Side-chain swaps in an antibody Fv against a Spirosoma DUF2442 protein

The target was a DUF2442 domain-containing protein from Spirosoma, with the sequence: MSPEPVSISELPVLANVWIDDSRVHFDLEDGRSVAWPLSWSVILTNATPEQRQRFSFSAYHVFWDELDEIIGIKNVLYPPTRLTSKQERLAT

The starting Fv, numbered sequentially along its heavy (H:) and light (L:) chains, was: VH: QVQLVQSGAEVKKPGASVKVSCKASGYTFTRVEINWMRQAPGQGLEWMGWIYPRTGNTTYADKFQGRVTFTLDTSISTAYMELSRLRSDDTAVYYCARTLEIYLVPGGGLDIWGQGTLVTVSS VL: DVVMTQSPLSLPVTLGQPASISCRSSQSLLYSDDDSLLHWYLQKPGQSPQLLIYLASNRFSGVPDRFSGSGSGTDFTLKISRVEAEDVGVYYCMQSRKRPHTFGQGTKLEIK

Modelled complex:
């Protein structure tokens, strides 16, 4: 049995994001921290360190506008092989 | 019910500043971005930027960089937009609006808008 | 900046007839194969804008089913199957794929 799908009201909100030489770090409102390897994004891997540091984030997504890269917390916590239905993606 | 209620109309002279408030109710203020737009008389809508209330993180459209500041008072669920060094072409209705949260997709548009605040800049 | 171009800019329509508004972007608005970050708003006279359609084709809660959105990538269409008097106002498309977010110029729908 899978715990999926997860409603938007159950996902933790991003509290902070920071990036070191090898990983993107996601600090979550529920107190957890998750590190995500840069090598998992071709775009971030090919970017300069300065470009990687130019990001913003919303409740659930990190944006690198210059690089055209967006990383969502859902995919960080539940990698793509566990994608939910379109209806669940649009839930509020 | 979910609402954004803005402060009242303002009349300002060139060179002054204006600060518009946007009070949220009916939802968790810290989880949703607040966007600011303006609309000059007879003109279209223009996005000014947004603020993420949990962290105070802001993005300003380049056109307004250096003149606009977004701030918050989370204790009263209120966002503020301050525009300085006002010019006559800053005369517009200013709107706040929140982002529709969709967890797999970055933003579903602006689902709730404030009623608008007319700012008139005249000498 | 992503340029959003609407056509027509003025749209006189007879009550009960269909209406169609085009919105084109200077860059792709795809976030994924299924989702274009393109949204439609109606601003009725004297009112704030209201969300009609999000992510190209999804009707927002409470929006009548005579409104529909279609398109992907760079070309989008809003359709009203049977125009009613309450549909009068200015229609805007908006992209949220890149910052700054940008709006089309608006399409003023009027009853002729």
């Amino acid at each position: 049995m899978s715990p999926e799908p997860v409603s938007i009201s159950e996902l933790p909100v991003l509290a902070n994001v920071w990036i070191d030489d090898s990983r993107v770090h996601f600090d979550l409102e529920d107190g957890r921290s998750v590190a995500w390897p840069l090598s998992w994004s071709v775009i971030l891997t090919n970017a300069t360190p300065e470009q990687r540091q130019r990001f913003s984030f919303s409740a659930y997504h990190v944006f690198w506008d210059e690089l055209d890269e967006i990383i969502g917390i859902k995919n960080v916590l539940y990698p793509p092989t566990r994608l939910t239905s379109k209806q669940e993606r649009l839930a509020t | 019910q979910v609402q954004l209620v803005q402060s009242g109309a303002e009349v300002k002279k060139p060179g002054a500043s204006v600060k518009v408030s946007c009070k949220a109710s009916g939802y968790t203020f810290t989880r949703v971005e607040i966007n600011w737009m303006r609309q000059a008389p007879g003109q279209g809508l223009e996005w000014m930027g947004w603020i993420y209330p949990r962290t105070g993180n802001t993005t300003y459209a380049d056109k307004f960089q250096g003149r606009v500041t977004f701030t918050l008072d989370t204790s009263i669920s209120t966002a503020y937009m301050e525009l300085s060094r006002l010019r006559s072409d800053d005369t517009a209705v200013y709107y706040c609006a929140r982002t529709l949260e969709i967890y797999l997709v970055p933003g579903g548009g602006l689902d709730i808008w404030g009623q608008g605040t007319l700012v008139t800049v005249s000498s | 900046d992503v340029v959003m171009t609407q056509s027509p800019l003025s749209l006189p329509v007879t009550l009960g007839q269909p209406a169609s508004i085009s919105c084109r972007s200077s860059q792709s608005l795809l976030y994924s194969d299924d989702d274009s970050l393109l949204h439609w708003y109606l601003q009725k006279p004297g009112q704030s804008p209201q969300l009609l359609i999000y992510l190209a084709s999804n009707r927002f809660s409470g929006v009548p089913d005579r409104f529909s959105g279609s398109g992907s990538g760079t070309d989008f269409t809003l359709k009203i199957s049977r125009v009613e008097a309450e549909d009068v106002g200015v229609y805007y498309c908006m992209q949220s794929r890149k910052r700054p977010h940008t709006f089309g110029q608006g399409t003023k729908l009027e009853i002729k």

All structures and binding outcomes were predicted from models of the Fv bound to the target, and none was measured.

The first mutant, L:K98D, scored below the starting design. In CDR-L3, L:Lys98 had only grazed the target's Asp68 (target residues carry no prefix). The mutant could not be placed reliably on the target, so its contacts were unknown, but an acid in place of a base beside Asp68 would plausibly be repelled.

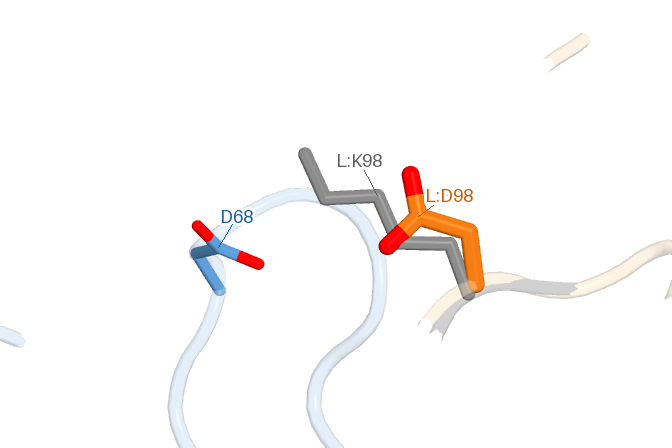
L:K98D near target Asp68, laid onto the earlier design's pose, with the old side chain gray, the new one orange and the target blue. The close-ups each come from a single predicted structure, whose polar contacts are dashed; the discussion ignores those that don't recur across predictions.

The CDR-H3 swap H:E101Q was predicted to be neutral and was not kept. The glutamine lay against Tyr60, as the glutamate had, and also reached Ile8, while H:Asn57 gained contacts with Ser56 and the backbone of Phe57. The negative charge therefore seemed dispensable.

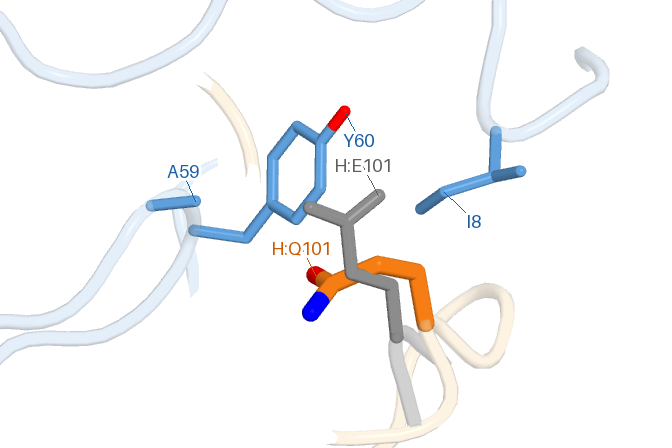
H:E101Q beside target Ile8, Ala59 and Tyr60.

With L:Y31V, in CDR-L1, the Fv scored below the starting design. The ring of L:Tyr31 had rested on Ile70, and the valine mutant gave no dependable pose. Valine is also hydrophobic, but it was probably too short to cover the same surface.

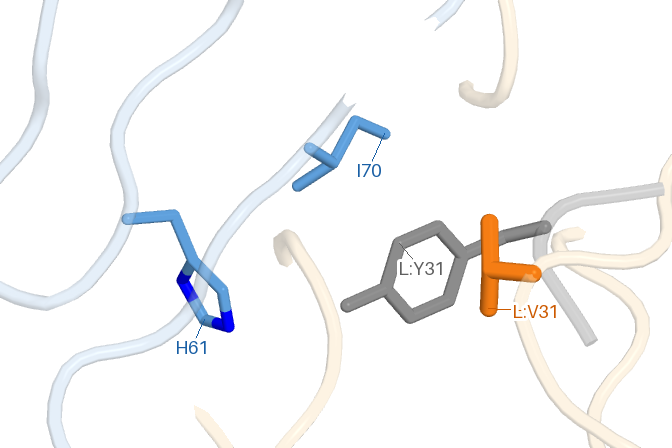
L:Y31V with target His61 and Ile70.

Together, H:R31F and H:Y103N scored about level with the starting design, which was retained. Both the old and new side chains at H:31 only skimmed the target. H:Tyr103 had lain among Val6, Ile8, Leu11, Tyr60 and Lys74, with hydrogen bonds to Val6 and His61. The smaller asparagine kept Ile8, Leu11 and Tyr60 and bonded to the backbone of Ser7 and Ile8. These new bonds may have offset the lost contacts, although neither swap was tested alone.

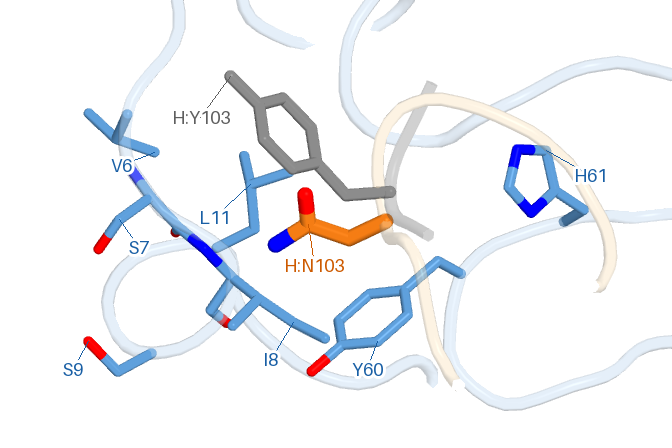
H:Y103N among target Val6, Ser7, Ile8, Leu11, Tyr60 and His61.

H:E101M was predicted to be neutral, leaving the starting design in place. Methionine met Tyr60 as glutamate and glutamine had. Acidic, amide and nonpolar side chains thus fared alike, suggesting that the contact relied on the carbon stem they share.

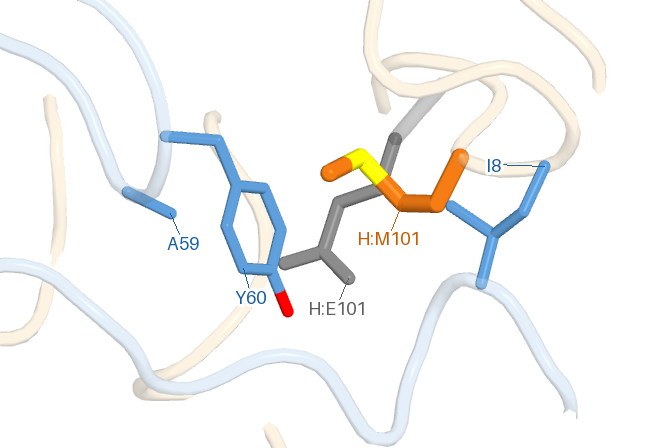
H:E101M next to target Ile8, Ala59 and Tyr60.

The pair H:T55I and H:E101Q scored above the starting design and became the best design so far. Both positions kept their partners, Phe57 for H:55 in CDR-H2 and Tyr60 for H:101. Nearby, H:Asn57 gained a hydrogen bond to the Phe57 backbone, and H:Arg54 lost its salt bridge to Glu29. Since H:E101Q alone had been neutral, the likelier cause was a more hydrophobic neighbor for Phe57, though a joint effect remained possible.

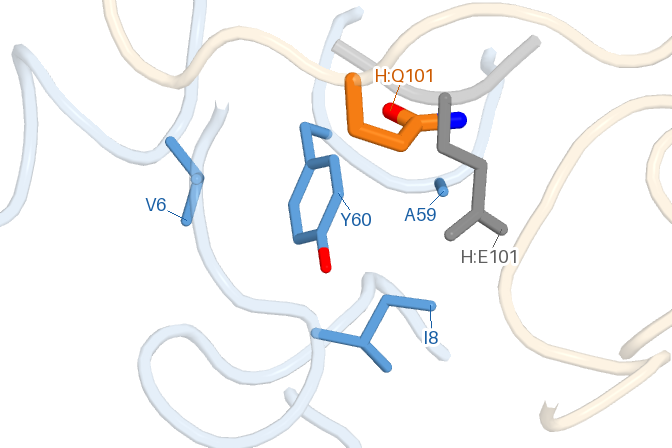
H:E101Q with target Val6, Ile8, Ala59 and Tyr60.

Added to this design, H:R54N and H:V105F were predicted to be deleterious. H:Arg54 had stretched across Ala15 and Glu29, whereas the shorter asparagine hardly reached the target. H:105 bonded to His61 through its backbone with either side chain. Lost coverage at H:54 was the visible change, but a cost from the bulky phenylalanine could not be excluded.

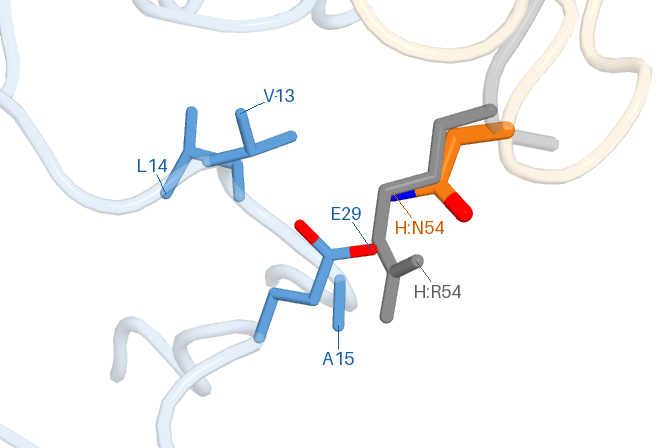
H:R54N facing target Val13, Leu14, Ala15 and Glu29.

A mutant combining H:Q101M with H:P106I scored below the best design so far. H:Pro106 had nestled against His61, Phe63 and Ile70. In the mutant the pose shifted, and the isoleucine met His61, Gly72 and Lys74, while H:Met101 lay away from Tyr60. New light-chain hydrogen bonds did not make up the difference. The earlier tolerance of methionine pointed toward the loss of proline as the cause, without isolating it.

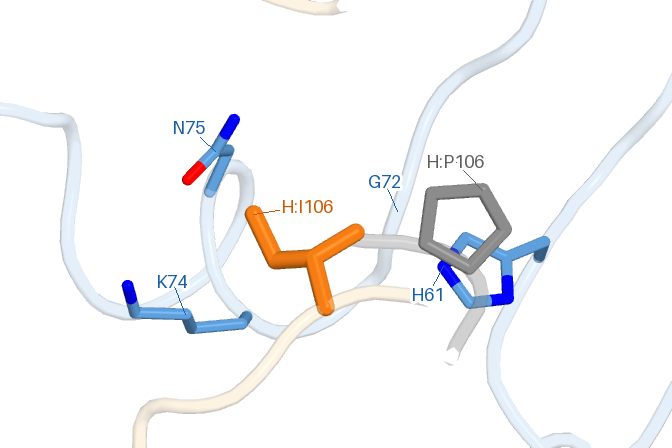
H:P106I with target His61, Gly72, Lys74 and Asn75, the old binder laid onto the new pose.

The light-chain swaps L:L55I and L:R97N were jointly predicted to be deleterious. L:55 had no stable target contact before or after. L:Arg97 had formed a salt bridge with Asp68, which the short, uncharged asparagine could not make. That loss offered the simplest explanation, even though H:Arg54 regained its bridge to Glu29, but the two swaps were not separated.

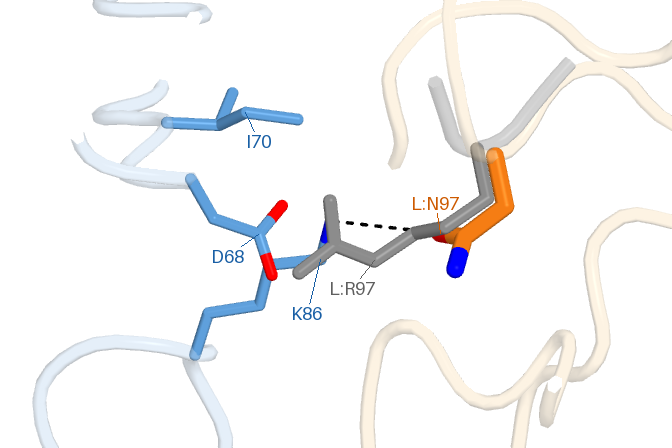
L:R97N near target Asp68, Ile70 and Lys86.

H:I55V scored far above the best design so far and replaced it. Valine kept the contact with Phe57 and added Ala15. Elsewhere H:Tyr52 settled onto Leu14, and H:Tyr103 gained Tyr60 and a hydrogen bond to the Leu11 backbone, although H:Glu33 lost its bond to Ser58. Valine has the size of the original threonine and the nonpolar character of isoleucine, a combination that may have let CDR-H2 sit more snugly.

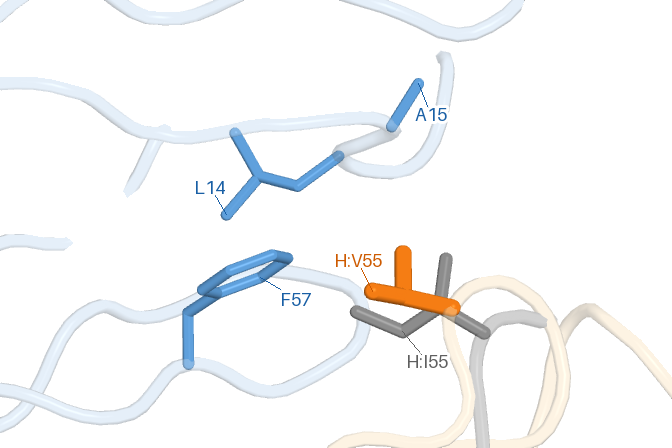
H:I55V beside target Leu14, Ala15 and Phe57.

On that background, L:Y31N with L:R99K was predicted to be deleterious. The asparagine lost hold of Ile70. The lysine preserved the salt bridge to Asp65 but lacked the arginine's hydrogen bond to Ser56 and its contact with Phe63. Either swap could have been responsible, since shortening L:Tyr31 had already been unfavorable and lysine has no broad, flat guanidinium group to serve several partners.

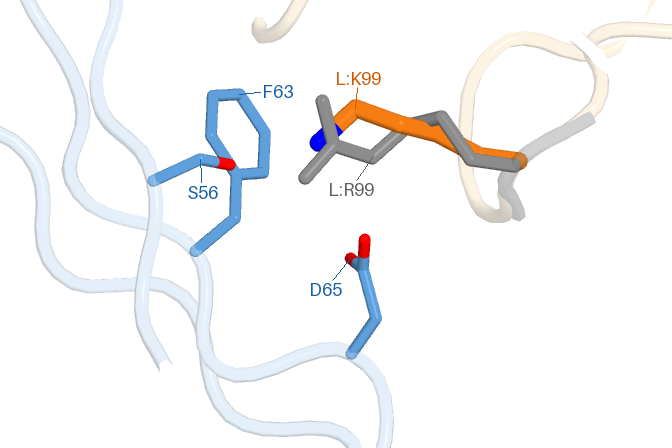
L:R99K with target Ser56, Phe63 and Asp65.

The single swap H:P106L scored far below the best design so far. Leucine touched the same His61, Phe63 and Ile70 as proline, so the local contacts did not explain the drop. However, H:Tyr103 lost Tyr60 and its bond to Leu11. Proline restricts the backbone, and it may have held CDR-H3 in a shape that positioned this tyrosine.

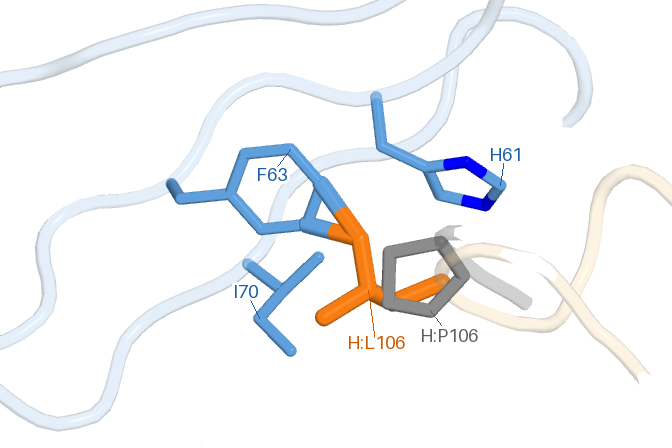
H:P106L against target His61, Phe63 and Ile70.

H:R54Y was predicted to be beneficial and was carried forward. The tyrosine gave up the salt bridge to Glu29 but stayed against that residue and spread over Val13 and Ala15. In CDR-H3, H:Gln101 gained a backbone-to-backbone hydrogen bond with Val6, and H:Ile102 reached Glu4. Covering the small hydrophobic patch with a ring appeared to be worth more than the charge pair.

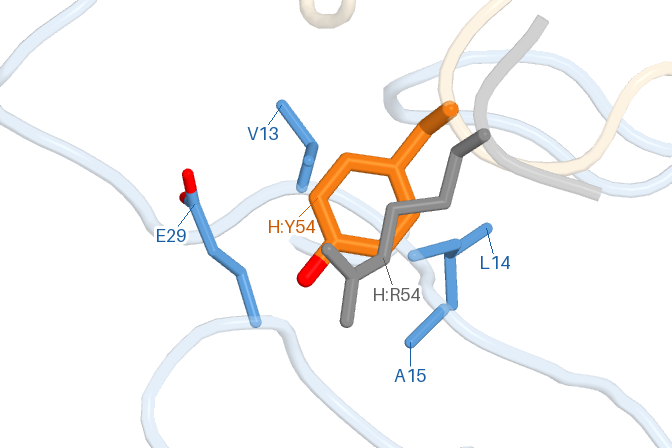
H:R54Y facing target Val13, Leu14, Ala15 and Glu29.

Combining H:Y52N with the reversion H:Y54R gave a mutant that scored far below the best design so far. H:Tyr52 had hydrogen-bonded to the Leu14 backbone while lying against Leu14, Phe57, Ser58 and Ala59. Asparagine made only a bond to the Phe57 backbone. The arginine recovered its salt bridge but lost Ala15. Because the reversion undid a moderate gain, the large drop suggested a further cost from removing H:Tyr52.

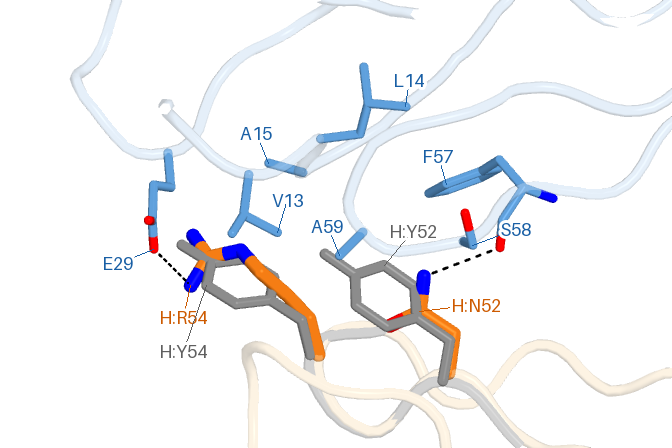
H:Y52N and H:Y54R with target Val13 to Ala15, Glu29 and Phe57 to Ala59.

The swaps H:Y27W and H:P106D, made together, were predicted to be strongly deleterious. In CDR-H1, the tryptophan lost the tyrosine's contact with Ile8. The pose shifted, and the aspartate sat by Leu11, Tyr60, His61 and Lys74, away from Phe63 and Ile70, while CDR-H2 loosened from Leu14 and Ala15. A charge would suit the proline's largely hydrophobic site poorly, although the share of each swap was unknown.

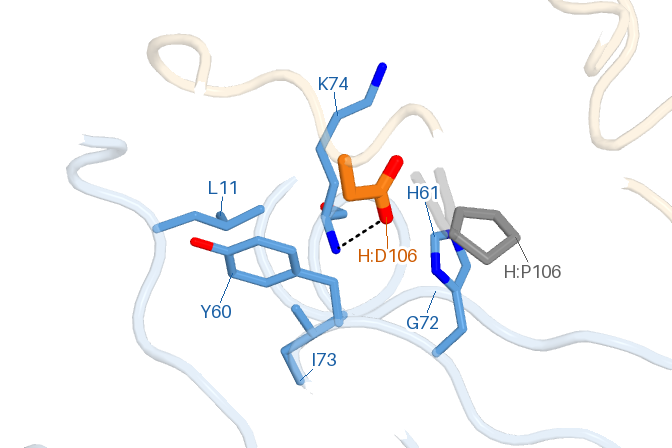
H:P106D with target Leu11, Tyr60, His61 and Gly72 to Lys74, the old binder laid onto the new pose.

With H:V105L and L:N58V, the Fv scored below the best design so far. The backbone bond from H:105 to His61 survived. L:Asn58 had brushed Ser2 and Pro3, whereas the valine met Leu90. CDR-H3 likewise gained Arg89 and Leu90 while losing contacts to Pro5 and Val6. Trading the target's N-terminal segment for its C-terminal one may have been unfavorable, but neither swap could be singled out.

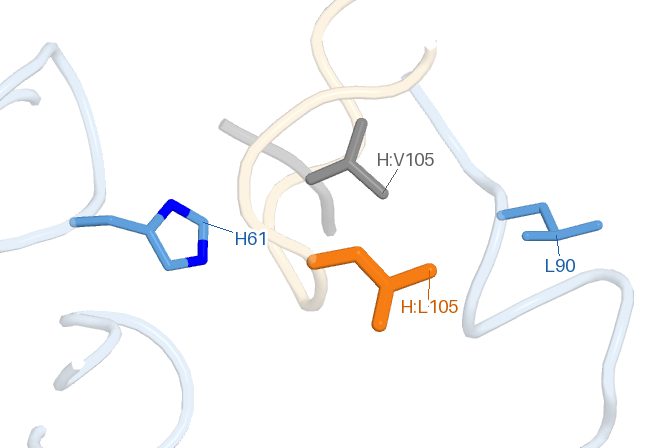
H:V105L near target His61 and Leu90.

The best design overall carried H:R54Y, H:T55V and H:E101Q, scored far above the start and had a confidently modeled interface. Its sequence was: VH: QVQLVQSGAEVKKPGASVKVSCKASGYTFTRVEINWMRQAPGQGLEWMGWIYPYVGNTTYADKFQGRVTFTLDTSISTAYMELSRLRSDDTAVYYCARTLQIYLVPGGGLDIWGQGTLVTVSS VL: DVVMTQSPLSLPVTLGQPASISCRSSQSLLYSDDDSLLHWYLQKPGQSPQLLIYLASNRFSGVPDRFSGSGSGTDFTLKISRVEAEDVGVYYCMQSRKRPHTFGQGTKLEIK

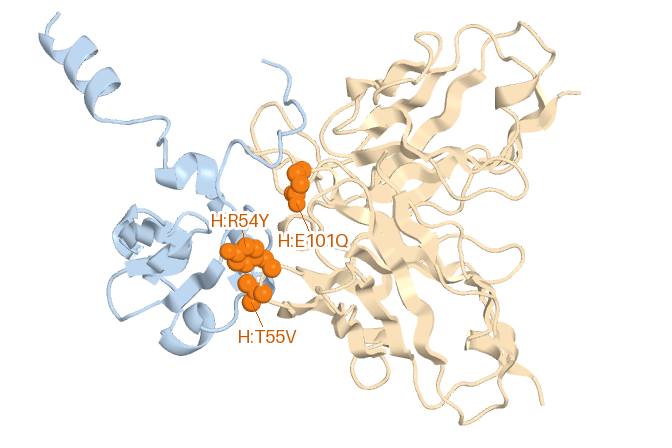
The whole final complex, with the target pale blue, the binder pale orange and side chains that differ from the start as orange spheres.

The predictions favored a binder whose CDR-H2 covered Val13 to Ala15 and Phe57 to Ala59, with tyrosines at H:52 and H:54 and a small, nonpolar valine at H:55. In CDR-H3 they favored proline at H:106 against His61, Phe63 and Ile70, and every mutant lacking it scored lower. H:Tyr103 linked the N-terminal loop to Tyr60 and Lys74, though asparagine was tolerated in one pairing, and H:101 accepted glutamate, glutamine or methionine on the starting background. In the light chain, the preferred residues were L:Tyr31 on Ile70 and the basic run of L:Arg97, L:Lys98 and L:Arg99 facing Asp68 and Asp65. The changes to avoid, on these predictions, were replacing the proline, shrinking H:Tyr52 or L:Tyr31, and removing or reversing positive charge in CDR-L3.